# Fitting a nanobody to a helix and its neighbouring loop

A surface that mixes small, greasy and acidic side chains poses an awkward chemical problem: a binder has to cover the nonpolar parts without stranding polar groups away from water. Our example is a bacterial phenylacetic acid degradation protein, and the binder is a nanobody. Nothing here is measured in a lab: every structure, and every call on an edit's effect, comes from computation.

Target sequence: MSQQLPGLAELQATTIGLLPETLGLRFTAAAPDKIVAELPVTRALCTQPGTLHGGAIMAFADTLGAYGTALNLPEGAGTTTIESKTNFFARGIEGEKVIGECTPLHLRRRTMVWQTRVTRADGTLVAQITQTQIVLPPAKRPR

Starting nanobody: EVQLVESGGGLVQAGGSLRLSCVASGIILEDHRMAWYRQPPGNERDWVATIFRDRTAYADSVKGRFTVSRDNAKNTLYLQMNSLEPEDTATYYCWDNNTRIWGQGTLVTVSS

Predicted structure:
Amino acid sequence: MSQQLPGLAELQATTIGLLPETLGLRFTAAAPDKIVAELPVTRALCTQPGTLHGGAIMAFADTLGAYGTALNLPEGAGTTTIESKTNFFARGIEGEKVIGECTPLHLRRRTMVWQTRVTRADGTLVAQITQTQIVLPPAKRPR
Amino acid sequence: EVQLVESGGGLVQAGGSLRLSCVASGIILEDHRMAWYRQPPGNERDWVATIFRDRTAYADSVKGRFTVSRDNAKNTLYLQMNSLEPEDTATYYCWDNNTRIWGQGTLVTVSS
């Protein structure tokens, strides 16, 4: 497989007009075996003042797993999420950022499973996500 | 059938300007995330700019010099290139992210 990794600015541009841009998600590393990103904890992402919404954490992690899968897809193939589970351990703090690190647990032809760890800058584990992506084969004749 | 056809490439002196066009058929450009890429001689393809609706993004190397735009009536994507430098020499490609289709490319050569 010829691997041509997108630069971070290029990868970030794929989020224009979509949910990751709305969240403020910023990629800081991207490789077939690791996606790292930051999420600033703005008031709009909080469930209550001071505390990052659990749903925002889940949306953040979902994005990383999907992007990790995209970097590993065969030409023309698609993907969709079939399962994602989040365990929450600590709060994200308004005014700070959380860091998501997404790494593979299983990369096969039909399925890809990712673990995302979400931490505060001081290393505190905020959440852990396990996410299964199914690989959708290319359509026979494109529309 | 989706087709993207670039034109407007050519030889230009450093400091000059050039406008590239990408005429699309089989899609409505306004609804798609479109991009320009370039491939310098002997090098890998590099991202240049992306446009979706009213939002744009640019590689650092072209920011302030290049502008991506779209004419919906003509279903045509443009890349206005100003203050061209020899390092901008490349084959420029139009890319539709939604269909994952490339155009054939148009060569831009910037002489010193």

Numbering runs sequentially along each chain, not by an antibody scheme. In the starting model, the nanobody's framework meets target Gln4, Ala9, Glu10 and Ala13. Its binding loops CDR1 and CDR2 cover Ala13 and Thr14 on a helix, the Ile16 loop that follows, and Glu21. Each mutant is compared with the parent, meaning the best design so far, and every edit is in the nanobody.

## The helix face and the rim

Do methionine in place of Arg33 and glutamine in place of Thr56 make the binder stickier?

Result: Yes, it is predicted to be much stickier, and this mutant becomes the parent. In CDR1, Met33 rests against target Thr14 as arginine did, while CDR2 position 56 only grazes target Ile16 before and after. Covering threonine without burying a charge may help, but the contacts are essentially unchanged and neither edit is tested alone.

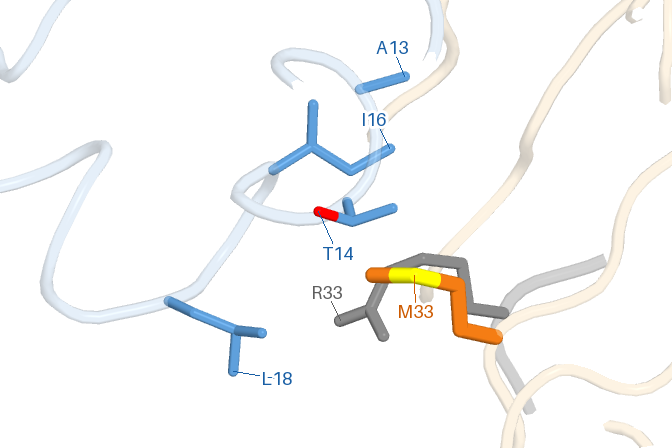
Methionine in place of Arg33 near target Thr14 and Ile16, with the old side chain gray, the new one orange and target residues blue. The close-ups each come from a single predicted structure, whose polar contacts are dashed; the discussion ignores those that don't recur across predictions.

With tyrosine in place of Thr99 and serine in place of Arg100, both in CDR3, is the mutant a tighter or looser binder?

Result: Far looser, by prediction. Tyr99 reaches target Pro142, where threonine had no lasting contact, and Ser100 loses arginine's faint touch on target Gly76 and Ala77. Such peripheral changes do not readily explain so large a drop.

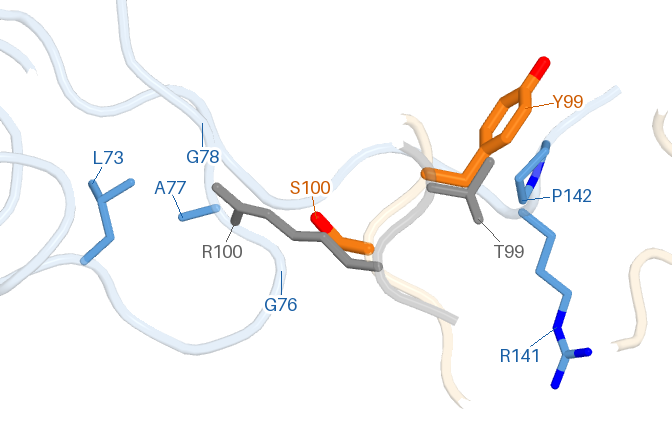
Tyrosine in place of Thr99 and serine in place of Arg100, with target Gly76, Ala77 and Pro142.

## CDR2 near Ala13 and Glu21

Do asparagine in place of Arg55 and proline in place of Ala57 raise, lower or preserve binding?

Result: They sharply lower predicted binding. Asn55 still lies against target Ile16 but, being short and neutral, cannot keep arginine's salt bridge to target Glu21. Pro57 retains the contact with target Ala13 and adds Ile16, though proline may also strain the backbone.

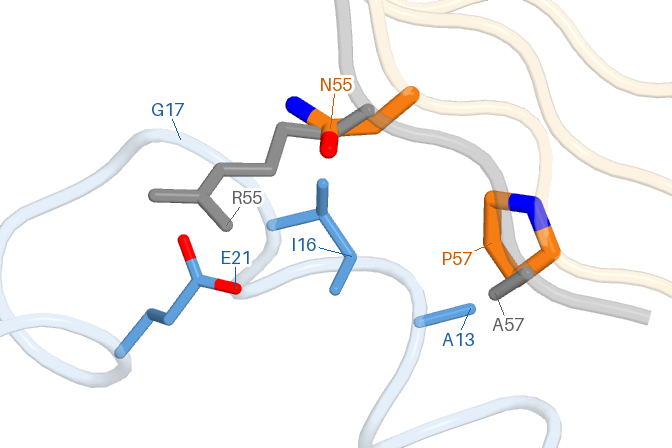
Asparagine in place of Arg55 and proline in place of Ala57, with target Ala13, Ile16 and Glu21.

Could histidine in place of Arg55 and threonine in place of Arg100 cost the binder some grip?

Result: Yes, the modelled grip loosens. His55 contacts target Ile16 and Gly17, but the Glu21 salt bridge is gone, and Thr100 merely brushes target Gly76. Histidine, shorter and usually uncharged, is probably a poor substitute for arginine beside a carboxylate.

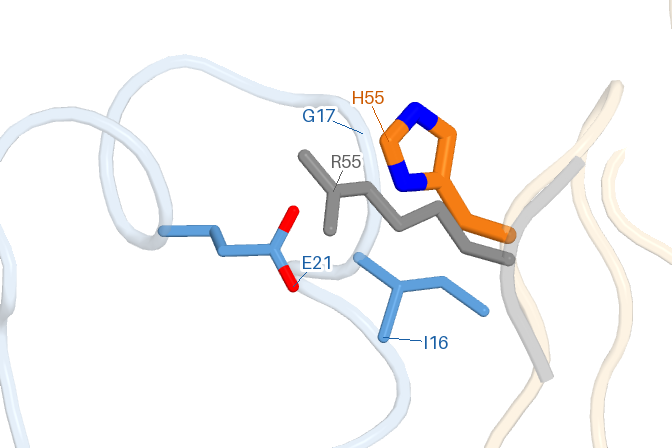
Histidine in place of Arg55, with target Ile16, Gly17 and Glu21.

Does binding rise with serine in place of Thr50 and glycine in place of Arg55?

Result: No, it is predicted to fall steeply. Lacking threonine's methyl group, Ser50 hardly reaches target Ala13. Gly55 gives up the salt bridge and most of the contact with target Ile16. Both edits thin the interface, and either could be responsible.

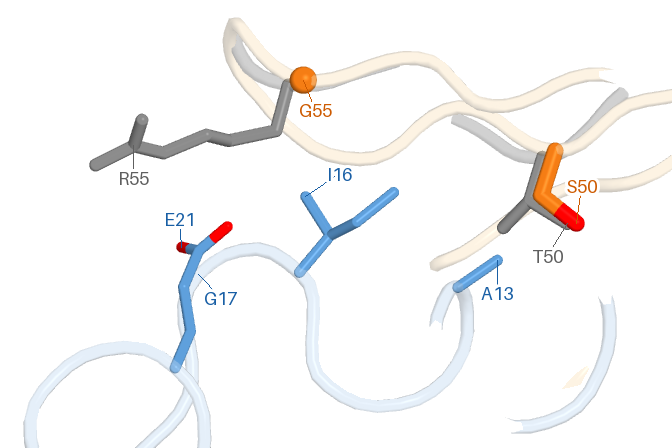
Serine in place of Thr50 and glycine in place of Arg55, with target Ala13, Ile16 and Glu21.

## Facing the Ile16 loop

What is the net effect of glycine in place of Phe52 and serine in place of Thr99?

Result: A net loss in computed binding. The parent's Phe52, in CDR2, spreads across target Ile16, Gly17 and Leu18, whereas glycine only skims Ile16. Binder Met33 picks up a contact with Ile16, apparently too little to compensate. Position 99 stays clear of the target.

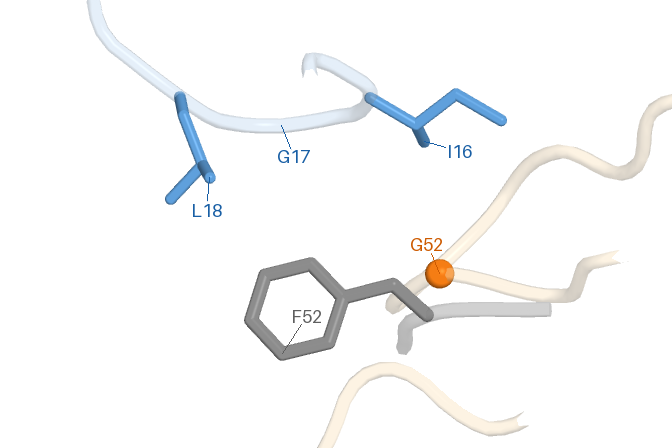
Glycine in place of Phe52, with target Ile16, Gly17 and Leu18.

Do histidine in place of Ile51 and threonine in place of Phe52 make the binder stickier?

Result: No, it is expected to be much less sticky. Thr52 keeps only Ile16 from the target loop, and His51 loses isoleucine's marginal contact with that residue. Position 51 usually points into a nanobody's core, so a polar ring there might also unsettle CDR2.

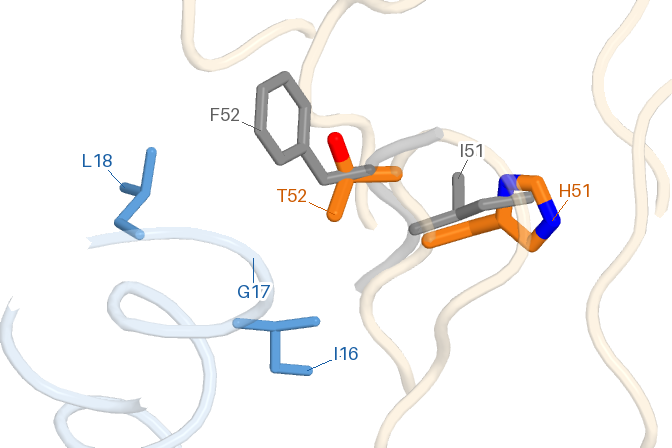
Histidine in place of Ile51 and threonine in place of Phe52, with target Ile16, Gly17 and Leu18.

Is a mutant with tryptophan in place of Phe52 and serine in place of Arg100 tighter or looser than the parent?

Result: Much looser in the prediction. Trp52 covers the same target residues as phenylalanine, and Ser100 loses the light contact with target Gly76 and Ala77. The contacts leave the size of this loss unexplained.

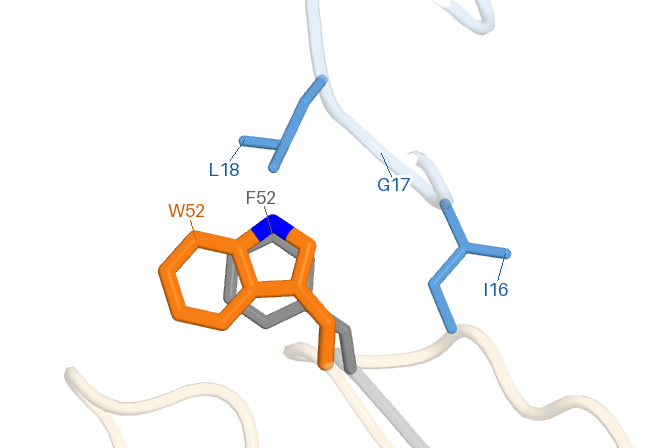
Tryptophan in place of Phe52, with target Ile16, Gly17 and Leu18.

## Across the three binding loops

Do serine in place of Met33 and arginine in place of Ile51 raise, lower or preserve binding?

Result: They greatly lower computed binding. In the parent, Met33 covers target Thr14 and Ile51 just reaches target Ile16. The mutant cannot be placed reliably on the target, so its contacts are unknown. A shortened side chain at 33 and a charge near the core at 51 are both plausible causes.

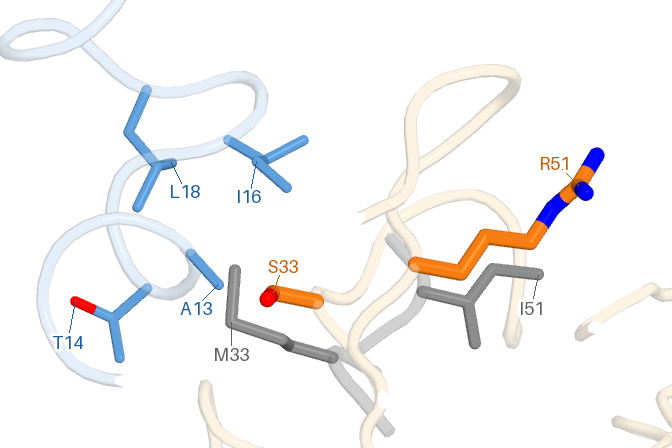
Serine in place of Met33 and arginine in place of Ile51, with target Thr14 and Ile16.

Could isoleucine in place of Phe52 and tryptophan in place of Arg100 cost some grip?

Result: Yes, the predicted grip loosens drastically. These edits replace the ring over the target's Ile16 loop and the charge near its Gly76, but no trustworthy binding arrangement emerges to show which matters.

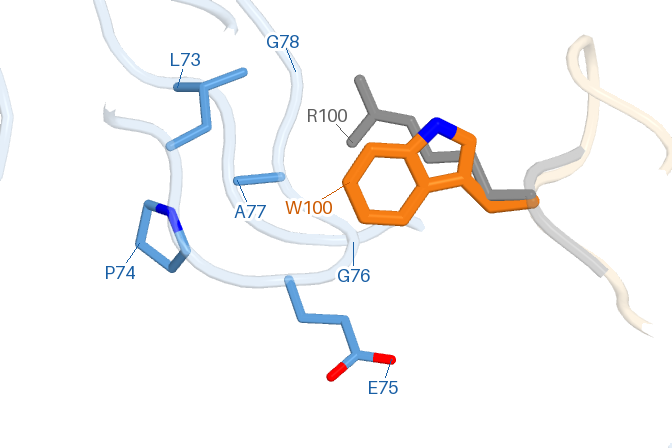
Tryptophan in place of Arg100, laid onto the parent's pose, with target Gly76 and Ala77.

Does binding rise with tyrosine in place of Arg55 and threonine in place of Arg100?

Result: No, modelled binding falls a long way. The mutant's position on the target is again uncertain, although neutral tyrosine could not reproduce the parent's salt bridge to target Glu21 in any orientation.

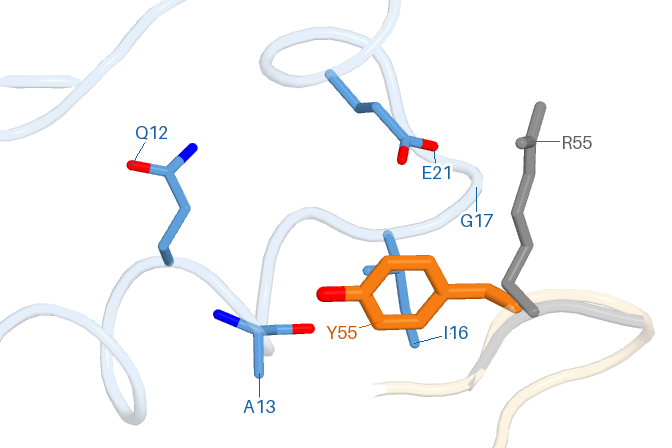
Tyrosine in place of Arg55, laid onto the parent's pose, with target Ile16 and Glu21.

What is the net effect of tryptophan in place of Phe52 and glycine in place of Arg100?

Result: A large net loss in predicted binding. Trp52 holds target Ile16 and Leu18 but loses Gly17, and Gly100 has no lasting contact. Both Trp52 mutants also lack Arg100, so a poorly fitting ring cannot be distinguished from a missing charge.

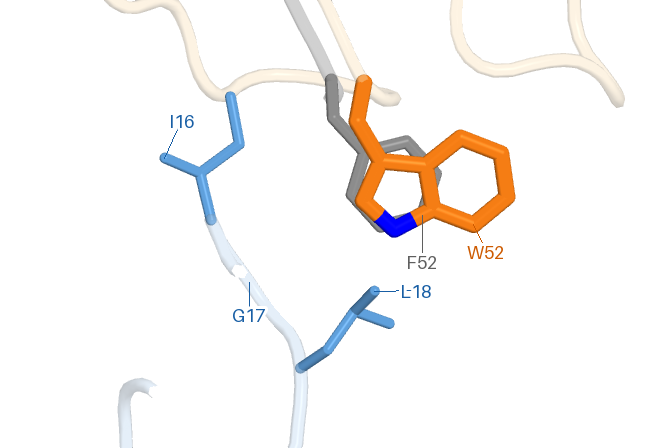
Tryptophan in place of Phe52, with target Ile16, Gly17 and Leu18.

Do asparagine in place of Phe52 and histidine in place of Asn97 make the binder stickier?

Result: Yes, it is predicted to be stickier, and this mutant becomes the parent. Asn52 gives up target Gly17 and Leu18 but stays against Ile16 and hydrogen bonds to its backbone. In CDR3, His97 settles onto target Thr14, where asparagine had no stable contact. Loops often expose backbone groups that suit an amide, so the gain may come from that bond, from the extra cover on Thr14, or from both.

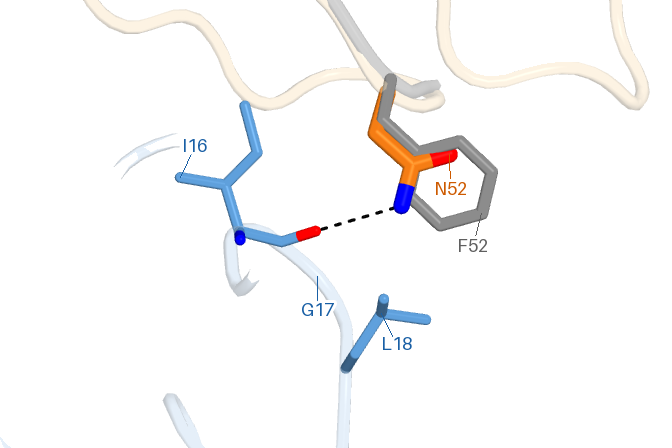
Asparagine in place of Phe52, with target Ile16, Gly17 and Leu18.

## Around Ala13 and the target's tail

With valine in place of Thr50 and glycine in place of Ala57, is the mutant tighter or looser?

Result: Far looser, as modelled. Val50 meets target Ala13 much as threonine did. Ala57 sits against target Ala13 and Ile16 in this parent, while glycine keeps only a trace of the Ile16 contact. Losing that methyl may leave a gap, though the missing hydroxyl at 50 could matter too.

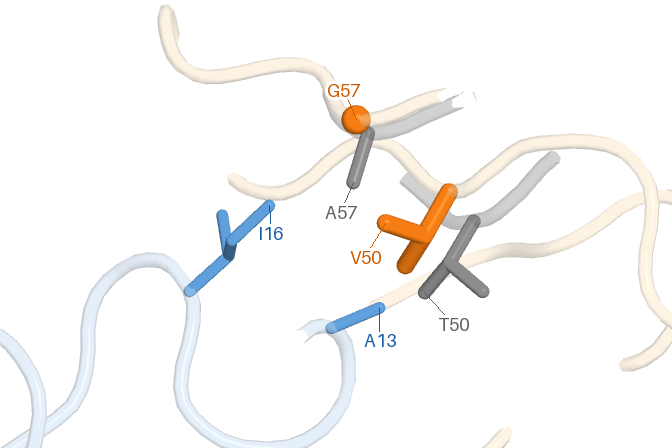
Valine in place of Thr50 and glycine in place of Ala57, with target Ala13 and Ile16.

Do valine in place of Ile28 and arginine in place of Ala57 raise, lower or preserve binding?

Result: They lower predicted binding. Arg57 keeps target Ala13 and Ile16 and adds a salt bridge to Glu21, but the shorter Val28 in CDR1 loses its contact with target Arg143. A second arginine may add little where binder Arg55 already pairs with Glu21.

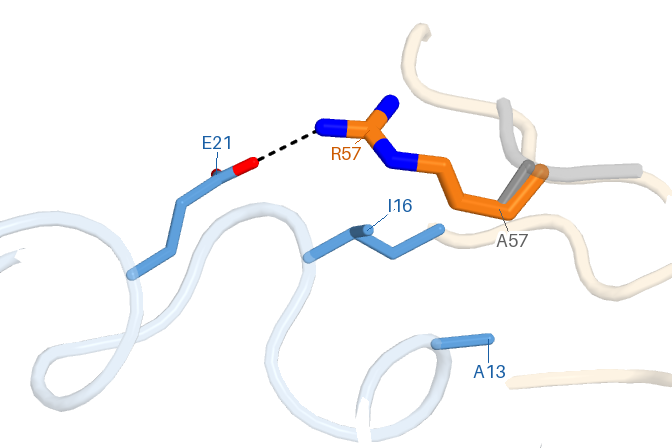
Arginine in place of Ala57, with target Ala13, Ile16 and Glu21.

## What this target wants

The best design carries Met33, Asn52, Gln56 and His97. It is predicted to bind far better than the start, with a confidently modelled interface.

Final nanobody: EVQLVESGGGLVQAGGSLRLSCVASGIILEDHMMAWYRQPPGNERDWVATINRDRQAYADSVKGRFTVSRDNAKNTLYLQMNSLEPEDTATYYCWDHNTRIWGQGTLVTVSS

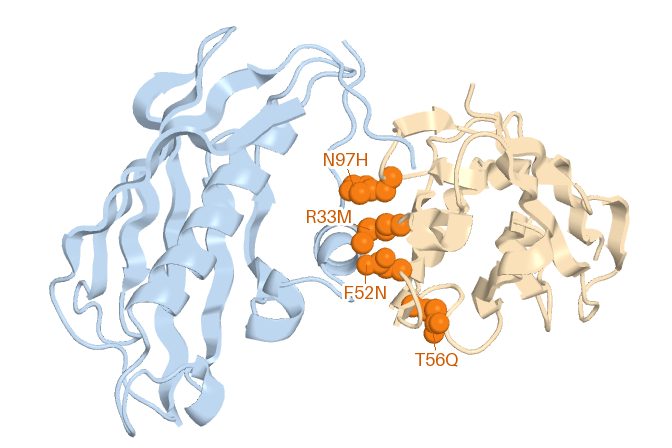
The final complex, with the target pale blue, the binder pale orange and side chains that differ from the start as orange spheres.

The predictions favor close cover of the target helix, supported by a few polar links. In the unedited framework, Trp47 lies across target Ala9, Glu10 and Ala13, Tyr37 hydrogen bonds to Glu10, and Arg45 makes a backbone hydrogen bond to Gln4. In the binding loops, they favor methionine at 33 and histidine at 97 over target Thr14, compact Thr50 and Ala57 against Ala13, and Ile28 reaching Arg143. Position 55 appears to need a long, positive side chain for target Glu21, while 52 can trade its ring for an amide that bonds to the Ile16 backbone, at least alongside His97.

They disfavor trimming the side chains around target Ala13, putting polar residues at binder position 51, and replacing Arg55 or Arg100, although Arg100's slight contacts do not explain its apparent value. Because every mutant carries paired edits, these preferences remain inferences about individual positions.